# Nanobody swaps at the surface of a Bythopirellula protein

The target is a carboxypeptidase regulatory-like domain-containing protein from Bythopirellula.

Target sequence, possibly a single domain of the protein: MVAAILTASCGGCGSSDRSVVTGHVIRADGSPLALARVIAVSSDGDKTAYASTDTDGSYEITLGSEARGIPPGTYSVYLIEDRGVEEGKMKRTIAKKYTDPNTSGLSIDVVAGESKVFDITTDPP

Starting nanobody, numbered sequentially along the chain: QVQLQESGGGLVQAGGSLRLSCAASGNPVEYYNTGWYRQAPGKEREFVAAISPSGNLLYADSVKGRFTISRDNAKNTVYLQMNSLKPEDTAVYYCASLNTDYWGQGTQVTVSS

Backbone model:
């Protein structure tokens, strides 16, 4: 029986440098933060990667090119809720500080070849 | 961070139409909840319409059926199509990134009877 051949070529595929970053986002009360944007900005400012959370709060961050994983580096992370307004006002379910990478208090260090699980528990508004 | 600039306001007769634009820069506008608000002289700012990152739409009752919010991600722009305009629609119209509390500078809409 011939072993399966691994296909390694691609112009847009992450090499050994890229790392998969996944996790869950949940609120302080344990409920998942669904349909939110998880946005990661590299410290040198030239890369922005993002994910949308699923109904259980799970996410996988990608760098806009559809290649899996993101390059190594330090990223500041911020969160944007996918909430409609109620009576003309934005009804937050997590603290406002998370909407700005400079105030969120969330960061990840991505090391080449090391998949990362980054779980986030948010403060209430 | 997202920066927002409104355009498309002006003077129009009652029953007419206008389309307002909210051009975003900095980040893709689809990351954020984008809303249109308006403020007439001597009144508090009131909600008009909003579109969420996933495309959910919400309208104030006073504009349902007359106004349509939409988003063009390729142009990084949110629109407000205003039809069947009434004198009571006269106001400065603002777009806002609701999650970040960033607001544009506003565009004047004047509807004459």

Nothing here has been tested at the bench, and all structures and changes in binding are computed predictions.

## CDR2 and the target's Asp82 and Arg37

The first mutant combines Ser52→Ala and Ser54→Ala in CDR2 with Thr100→Asn in CDR3, and is expected to be a much weaker binder than the starting design. Both serines originally hydrogen-bond to the target's Asp82, while Thr100 only grazes its Lys96 and Thr99. The mutant cannot be placed reliably on the target. Losing hydroxyls that suit a carboxylate is a likely cause, although the swaps are not separated here.

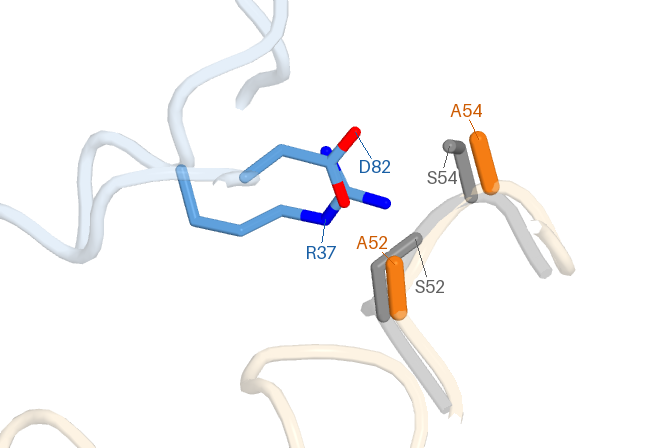
Ser52→Ala and Ser54→Ala near target Arg37 and Asp82, with the mutant laid onto the earlier pose, old side chains in gray, new ones in orange and target residues in blue. Dashes in these pictures mark polar contacts in a single prediction; the text goes by what most predictions agree on, which may be fewer bonds.

Ser52→Asp alone is predicted to destabilize the complex severely. No dependable binding arrangement emerges. Aspartate presumably puts a negative charge where the serine donates a hydrogen bond to the equally negative target Asp82.

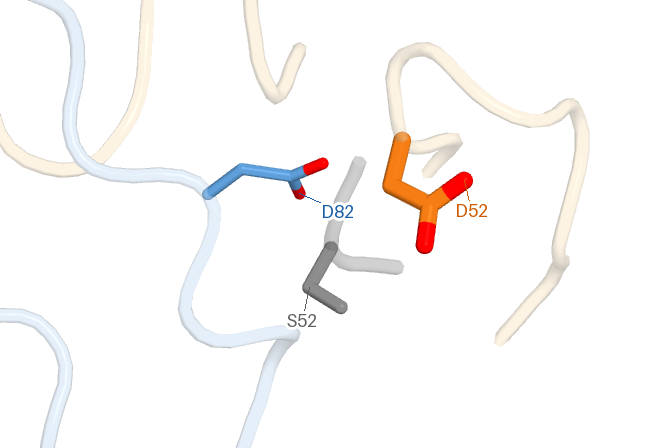
Ser52→Asp beside target Asp82.

Pairing Ser52→Pro with Asn56→Arg is expected to reduce affinity sharply. The binder's Asn56 only brushes target Asp82 beforehand, and the mutant's position is uncertain. Arginine's share is unknown, but proline, like alanine and aspartate, cannot supply the serine's hydrogen bond.

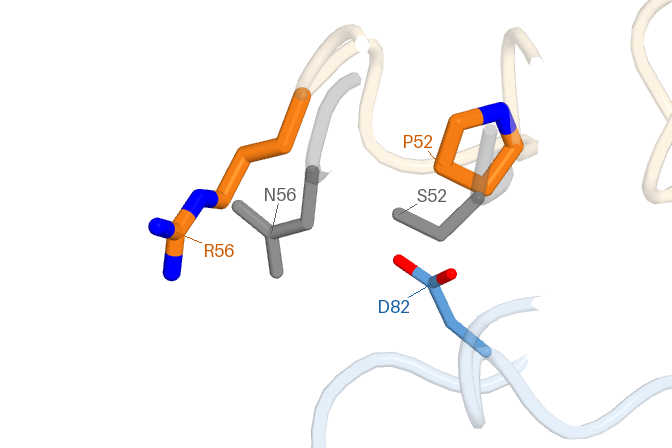
Ser52→Pro and Asn56→Arg with target Asp82.

With Pro53→Glu, the nanobody is expected to be a far weaker binder. The proline packs against target Arg37 and Asp82, and its backbone hydrogen-bonds to Arg37. The glutamate mutant has no convincing placement, which suggests that a possible charge pair with arginine does not replace a compact ring that restrains the loop.

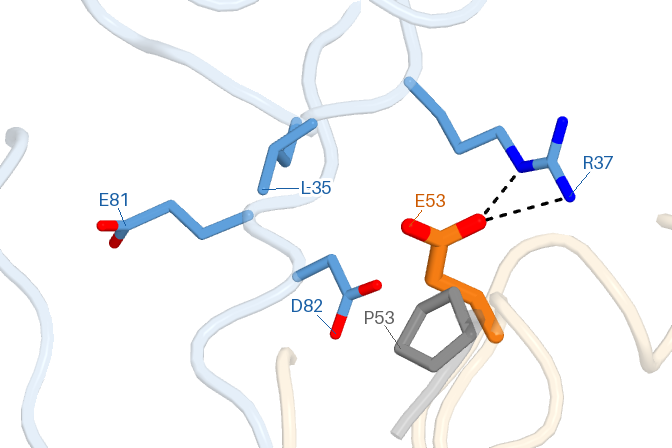
Pro53→Glu among target Leu35, Arg37, Glu81 and Asp82.

Tyr32→Ser in CDR1, together with Pro53→Tyr, is predicted to destabilize the complex greatly. In the starting design, Tyr32 hydrogen-bonds to target Tyr78 and rests on Ile80. The mutant's contacts cannot be read with confidence. Serine may be too short to serve there, tyrosine may fit poorly in the proline's place, or both.

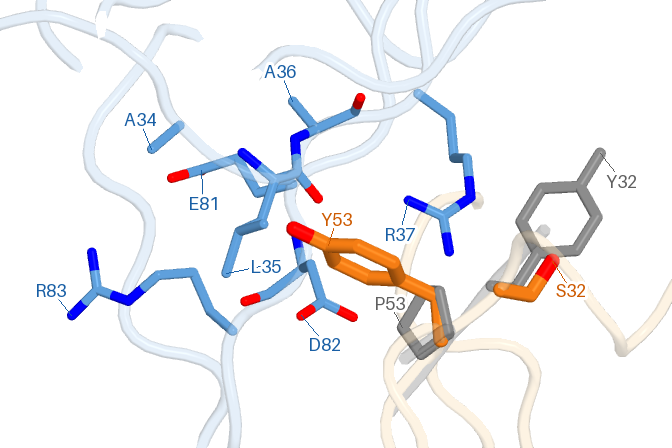
Tyr32→Ser and Pro53→Tyr laid onto the earlier pose, with target residues including Leu35, Arg37, Asp82 and Arg83.

## Around the target's Val85

The CDR1 swap Asn33→Met is expected to leave affinity about the same, and is not kept. Asparagine hydrogen-bonds to the backbone of target Glu81 and Arg83, whereas methionine lies against Gly84 and Val85. Nonpolar packing appears to make up for the lost polar contacts.

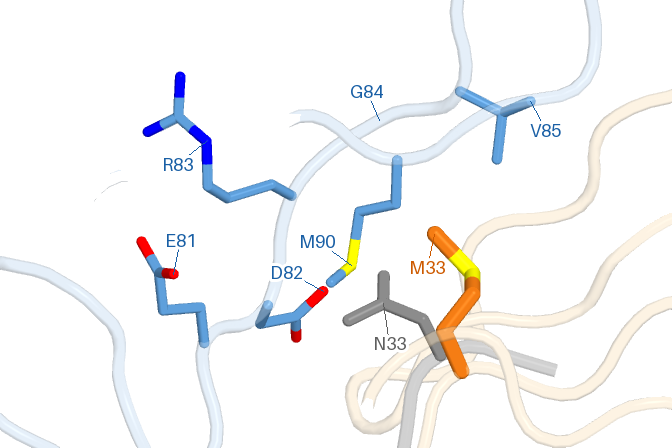
Asn33→Met beside target Glu81 through Val85, and Met90.

Leu58→Lys in CDR2 is predicted to stabilize the complex, and this mutant replaces the starting design as the best design so far. Leucine packs on target Val85, which lysine scarcely reaches, while the binder's Asn33 gains packing against target Met90. Lysine could complement the acidic residues of this target loop, but it forms no salt bridge, and the contacts do not clearly explain the gain.

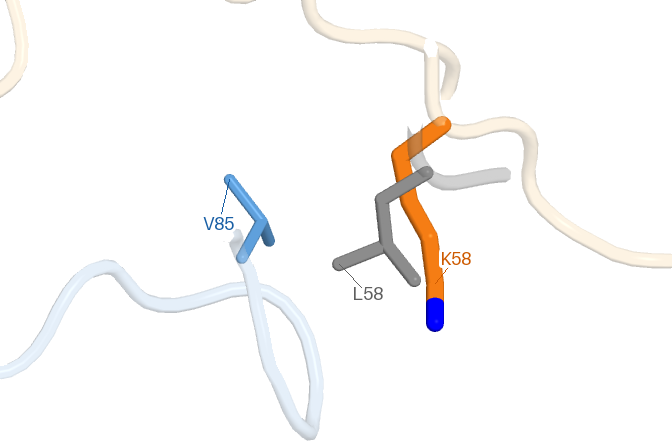
Leu58→Lys next to target Val85.

## CDR1, CDR3 and their neighbors

Adding Tyr31→Phe and Asn99→Asp gives a mutant that is expected to be a stronger binder, and both swaps are carried forward. In the Lys58 design, Tyr31 packs on target Ile39 and Thr48; phenylalanine keeps these and also meets Tyr50, so this largely nonpolar patch seems not to need the hydroxyl. Asp99 retains the asparagine's packing on target Ile80 and its backbone hydrogen bond to Arg92, but gives up the contact with Met90 and the bond to the Glu81 backbone. Elsewhere, the binder's Tyr32 recovers its hydrogen bond to target Tyr78, and its Asp101 loses a salt bridge with target Arg92. Neither swap can be credited alone.

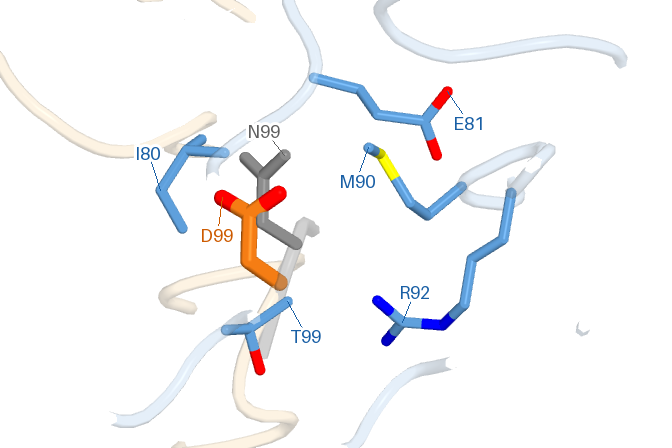
Asn99→Asp with target Ile80, Glu81, Met90, Arg92 and Thr99.

The reversal Phe31→Tyr, combined with Leu98→Trp in CDR3, is expected to reduce affinity greatly relative to the best design so far. Beforehand, Phe31 covers target Ile39, Thr48 and Tyr50, and Leu98 packs on Met90; afterwards, the complex has no trustworthy geometry. Because earlier designs accommodate Tyr31, the bulky tryptophan is the likelier problem, though it is not tested alone.

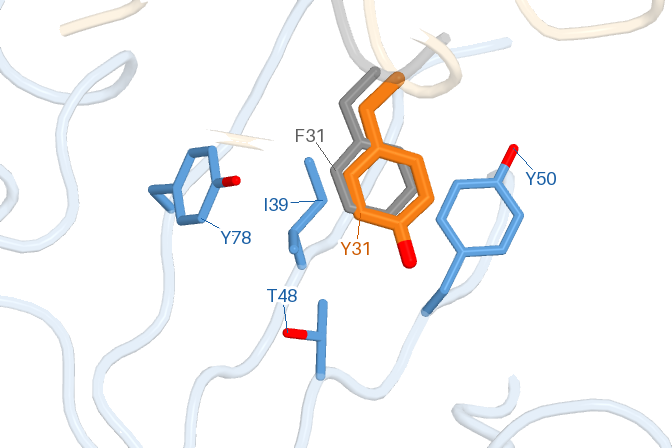
Phe31→Tyr near target Ile39, Thr48, Tyr50 and Tyr78.

A mutant carrying Asn33→Thr and Pro53→Gly is predicted to destabilize the complex markedly. Threonine preserves the packing on target Met90 but not the hydrogen bond to the Glu81 backbone. Glycine loses the proline's packing and backbone bond to target Arg37, leaving only a faint contact with Asp82. Since methionine is tolerated at position 33, the lost bond to Glu81 probably does not explain the result by itself.

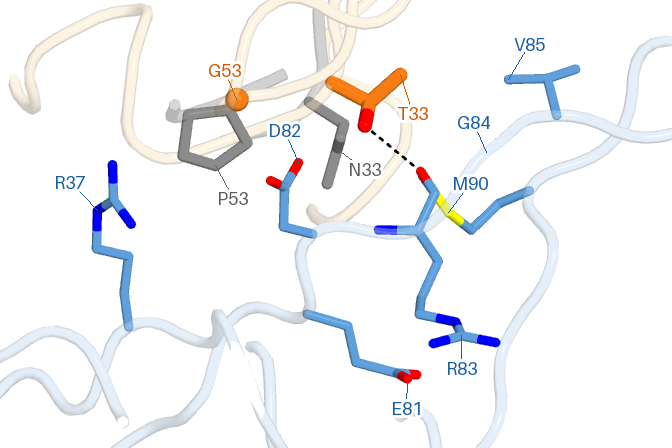
Asn33→Thr and Pro53→Gly with target Arg37, Glu81 through Val85, and Met90.

The triple mutant Tyr32→Leu, Leu98→Thr and Asp101→Gly is expected to be a much weaker binder. In the best design so far, these binder positions provide a hydrogen bond to target Tyr78 with packing on Tyr78 and Ile80, packing on Met90, and a salt bridge with Lys96, respectively. The swaps remove an aromatic hydroxyl, some nonpolar surface and a charge at once, and the mutant finds no well-defined seat on the target.

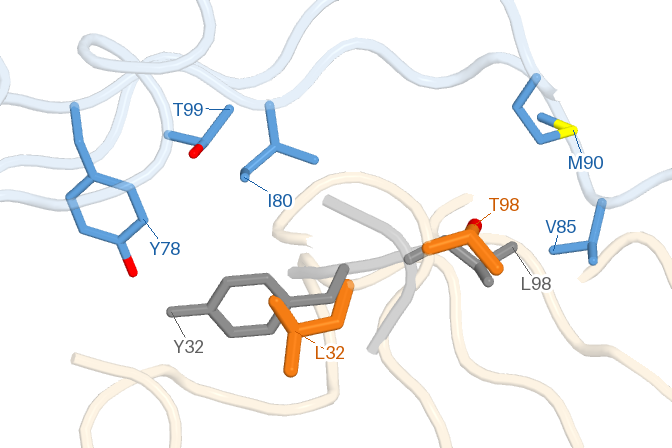
Tyr32→Leu and Leu98→Thr with target Tyr78, Ile80, Val85, Met90 and Thr99.

On its own, Thr100→Asn is predicted to leave the stability of the complex essentially unchanged, and is not retained at this point. Threonine just skims the target's Thr99, and asparagine makes no lasting contact, as befits a position at the margin of the interface.

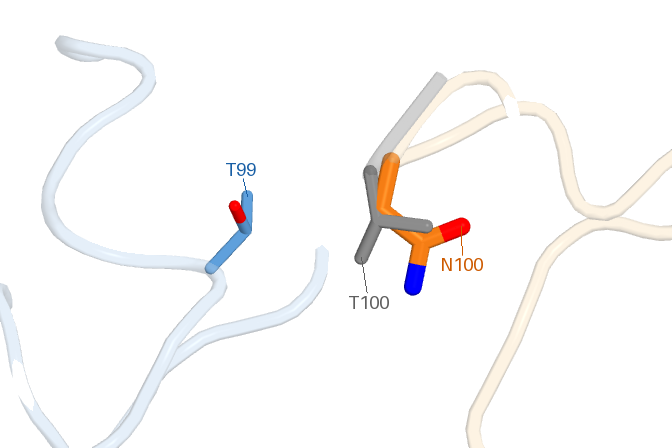
The binder's Thr100→Asn beside the target's Thr99.

## CDR2 and the loops on either side

Together, Pro53→Asp, Asp99→Glu and Thr100→Ser are expected to reduce affinity substantially. The nanobody shifts on the target. Asp53 and Glu99 each form a salt bridge with target Arg37, but the backbone bonds from position 53 to Arg37 and from position 99 to Arg92 disappear. Glu99 packs on target Ile80 and Arg83 while lying close to the like-charged Asp82, and Ser100 makes slight contact with Ile80.

The shift gives the binder's Phe31 a backbone bond to target Arg37 and moves its framework Tyr37 from the backbone of target Gly88 to that of Val85. The binder's Asn33 also leaves target Glu81, and its Phe47 leaves Gly88. The new salt bridges apparently do not repay this disruption.

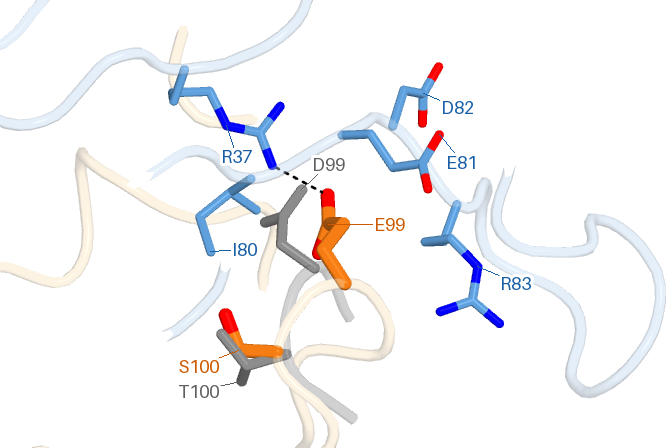
Asp99→Glu and Thr100→Ser, with the old binder laid onto the new pose, near target Arg37 and Ile80 through Arg83.

For Pro53→Thr with Leu98→Gln, the complex is predicted to be strongly destabilized. Threonine keeps the proline's contacts with target Arg37 and exchanges packing on Asp82 for a hydrogen bond. Glutamine trades leucine's packing on target Met90 for a bond to the Val85 backbone, and the binder's framework Phe47 comes away from Val85 and Gly88. The added polar contacts seem a poor substitute for the lost packing and the proline's rigidity.

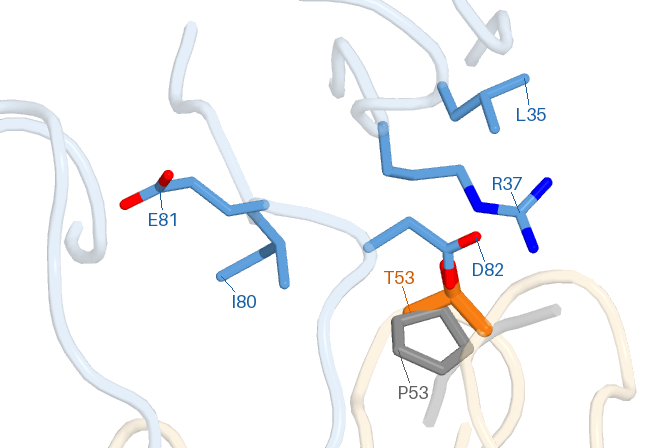
Pro53→Thr with target Leu35, Arg37, Ile80, Glu81 and Asp82.

Asn33→Ser with Pro53→Gly yields what is expected to be a far weaker binder. Serine loses the asparagine's hold on target Glu81 and Met90 and only grazes Asp82, Arg83 and Gly84. Glycine makes a backbone bond to target Asp82 but abandons Arg37, and the binder's Ser52 no longer bonds to Asp82. A more flexible CDR2 may hold its serines less well, although the smaller residue at position 33 could also contribute.

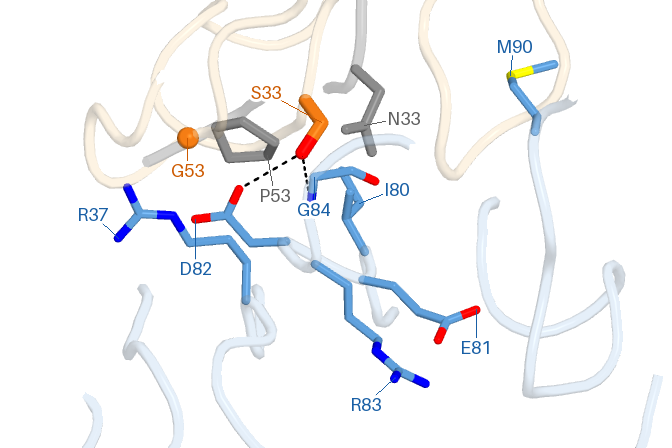
Asn33→Ser and Pro53→Gly with target Arg37, Ile80 through Gly84, and Met90.

## The rim and the target's Tyr78 and Ile80

The combination of Asn27→Tyr in CDR1, Gly55→Glu in CDR2 and Thr100→Asn is expected to enhance affinity, and becomes the best design so far. Asn27 by now only brushes target Tyr78, and tyrosine makes no persistent contact; position 55 makes none before or after. Asn100 lightly touches target Lys96 as well as Thr99. These contacts do not account for the gain. Since Thr100→Asn alone makes little difference, the benefit probably involves at least one of the other swaps.

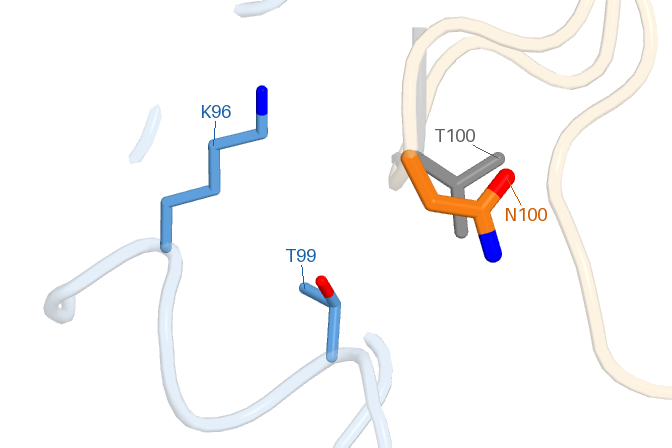
The binder's Thr100→Asn near target Lys96 and Thr99.

Applied to that design, Tyr32→Asp and Lys58→Arg are predicted to destabilize the complex, and are not kept. Aspartate loses the tyrosine's hydrogen bond and packing with target Tyr78 and hardly reaches Ile80. Arginine, like lysine, stays at the edge of target Val85. The binder's Asn100 gains hydrogen bonds and packing with target Thr99, while its Tyr37 stops packing on target Gly88. The missing aromatic ring is the more plausible cause, in line with the serine and leucine mutants at position 32, though none isolates that position.

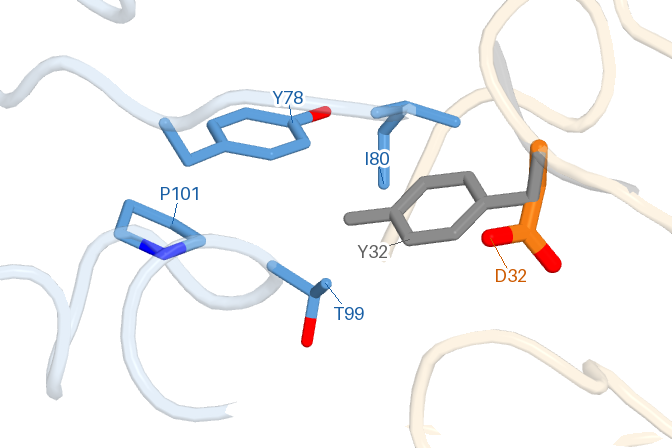
Tyr32→Asp with target Tyr78, Ile80, Thr99 and Pro101.

The single swap Asp99→Gly is expected to reduce affinity drastically. In the best design so far, the binder's Asp99 packs on target Ile80 and Thr99, and its backbone hydrogen-bonds to target Arg92 and Thr99. With glycine, no credible complex is obtained. Removing the side chain probably costs the packing and loosens the backbone that makes those bonds.

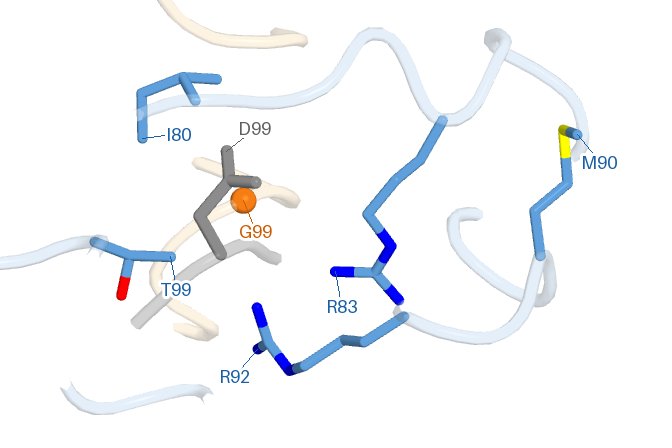
The binder's Asp99→Gly with target Ile80, Arg83, Met90, Arg92 and Thr99.

## The whole interface

The best design overall carries Asn27→Tyr, Tyr31→Phe, Gly55→Glu, Leu58→Lys, Asn99→Asp and Thr100→Asn. It is expected to be a much stronger binder than the starting nanobody, and its interface is modelled with confidence.

Final sequence: QVQLQESGGGLVQAGGSLRLSCAASGYPVEFYNTGWYRQAPGKEREFVAAISPSENLKYADSVKGRFTISRDNAKNTVYLQMNSLKPEDTAVYYCASLDNDYWGQGTQVTVSS

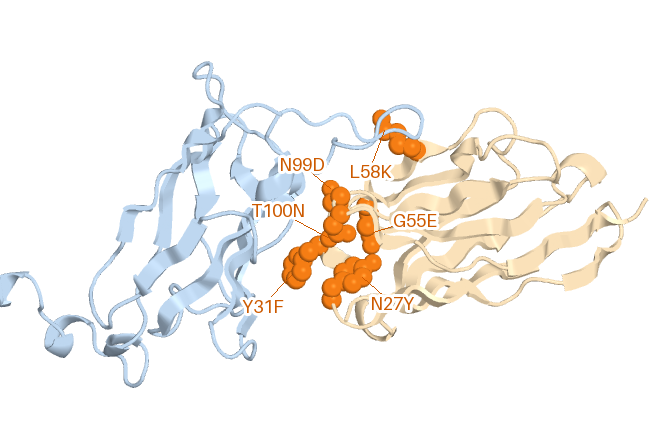
The final complex, with the target in pale blue, the binder in pale orange and side chains that differ from the start as orange spheres.

The predictions favor keeping the binder's Ser52, Pro53 and Ser54, which offer small hydroxyl donors to target Asp82 and a rigid ring to Arg37. In CDR1 they favor aromatic residues, with Phe31 on target Ile39, Thr48 and Tyr50, and Tyr32 on Tyr78 and Ile80. Position 33 accepts either asparagine, which bonds to the target backbone, or methionine, which packs against it.

In CDR3, the favored pattern is a medium-sized nonpolar Leu98 near target Val85 and Met90, a short Asp99 or Asn99 against target Ile80, and an acidic Asp101 paired with target Lys96. Framework Tyr37 and Phe47 complete the interface at target Gly88. The predicted gains come with a modest adjustment of binder positions 31 and 99 and with swaps at the rim, among positions 27, 55, 58 and 100.

The predictions argue against an acid at position 52, any tested replacement of Pro53, and glycine at position 99. Less directly, because the evidence comes from combined swaps, they disfavor removing the ring at position 32, putting bulky or polar residues at position 98, and gaining salt bridges at the cost of displacing the nanobody.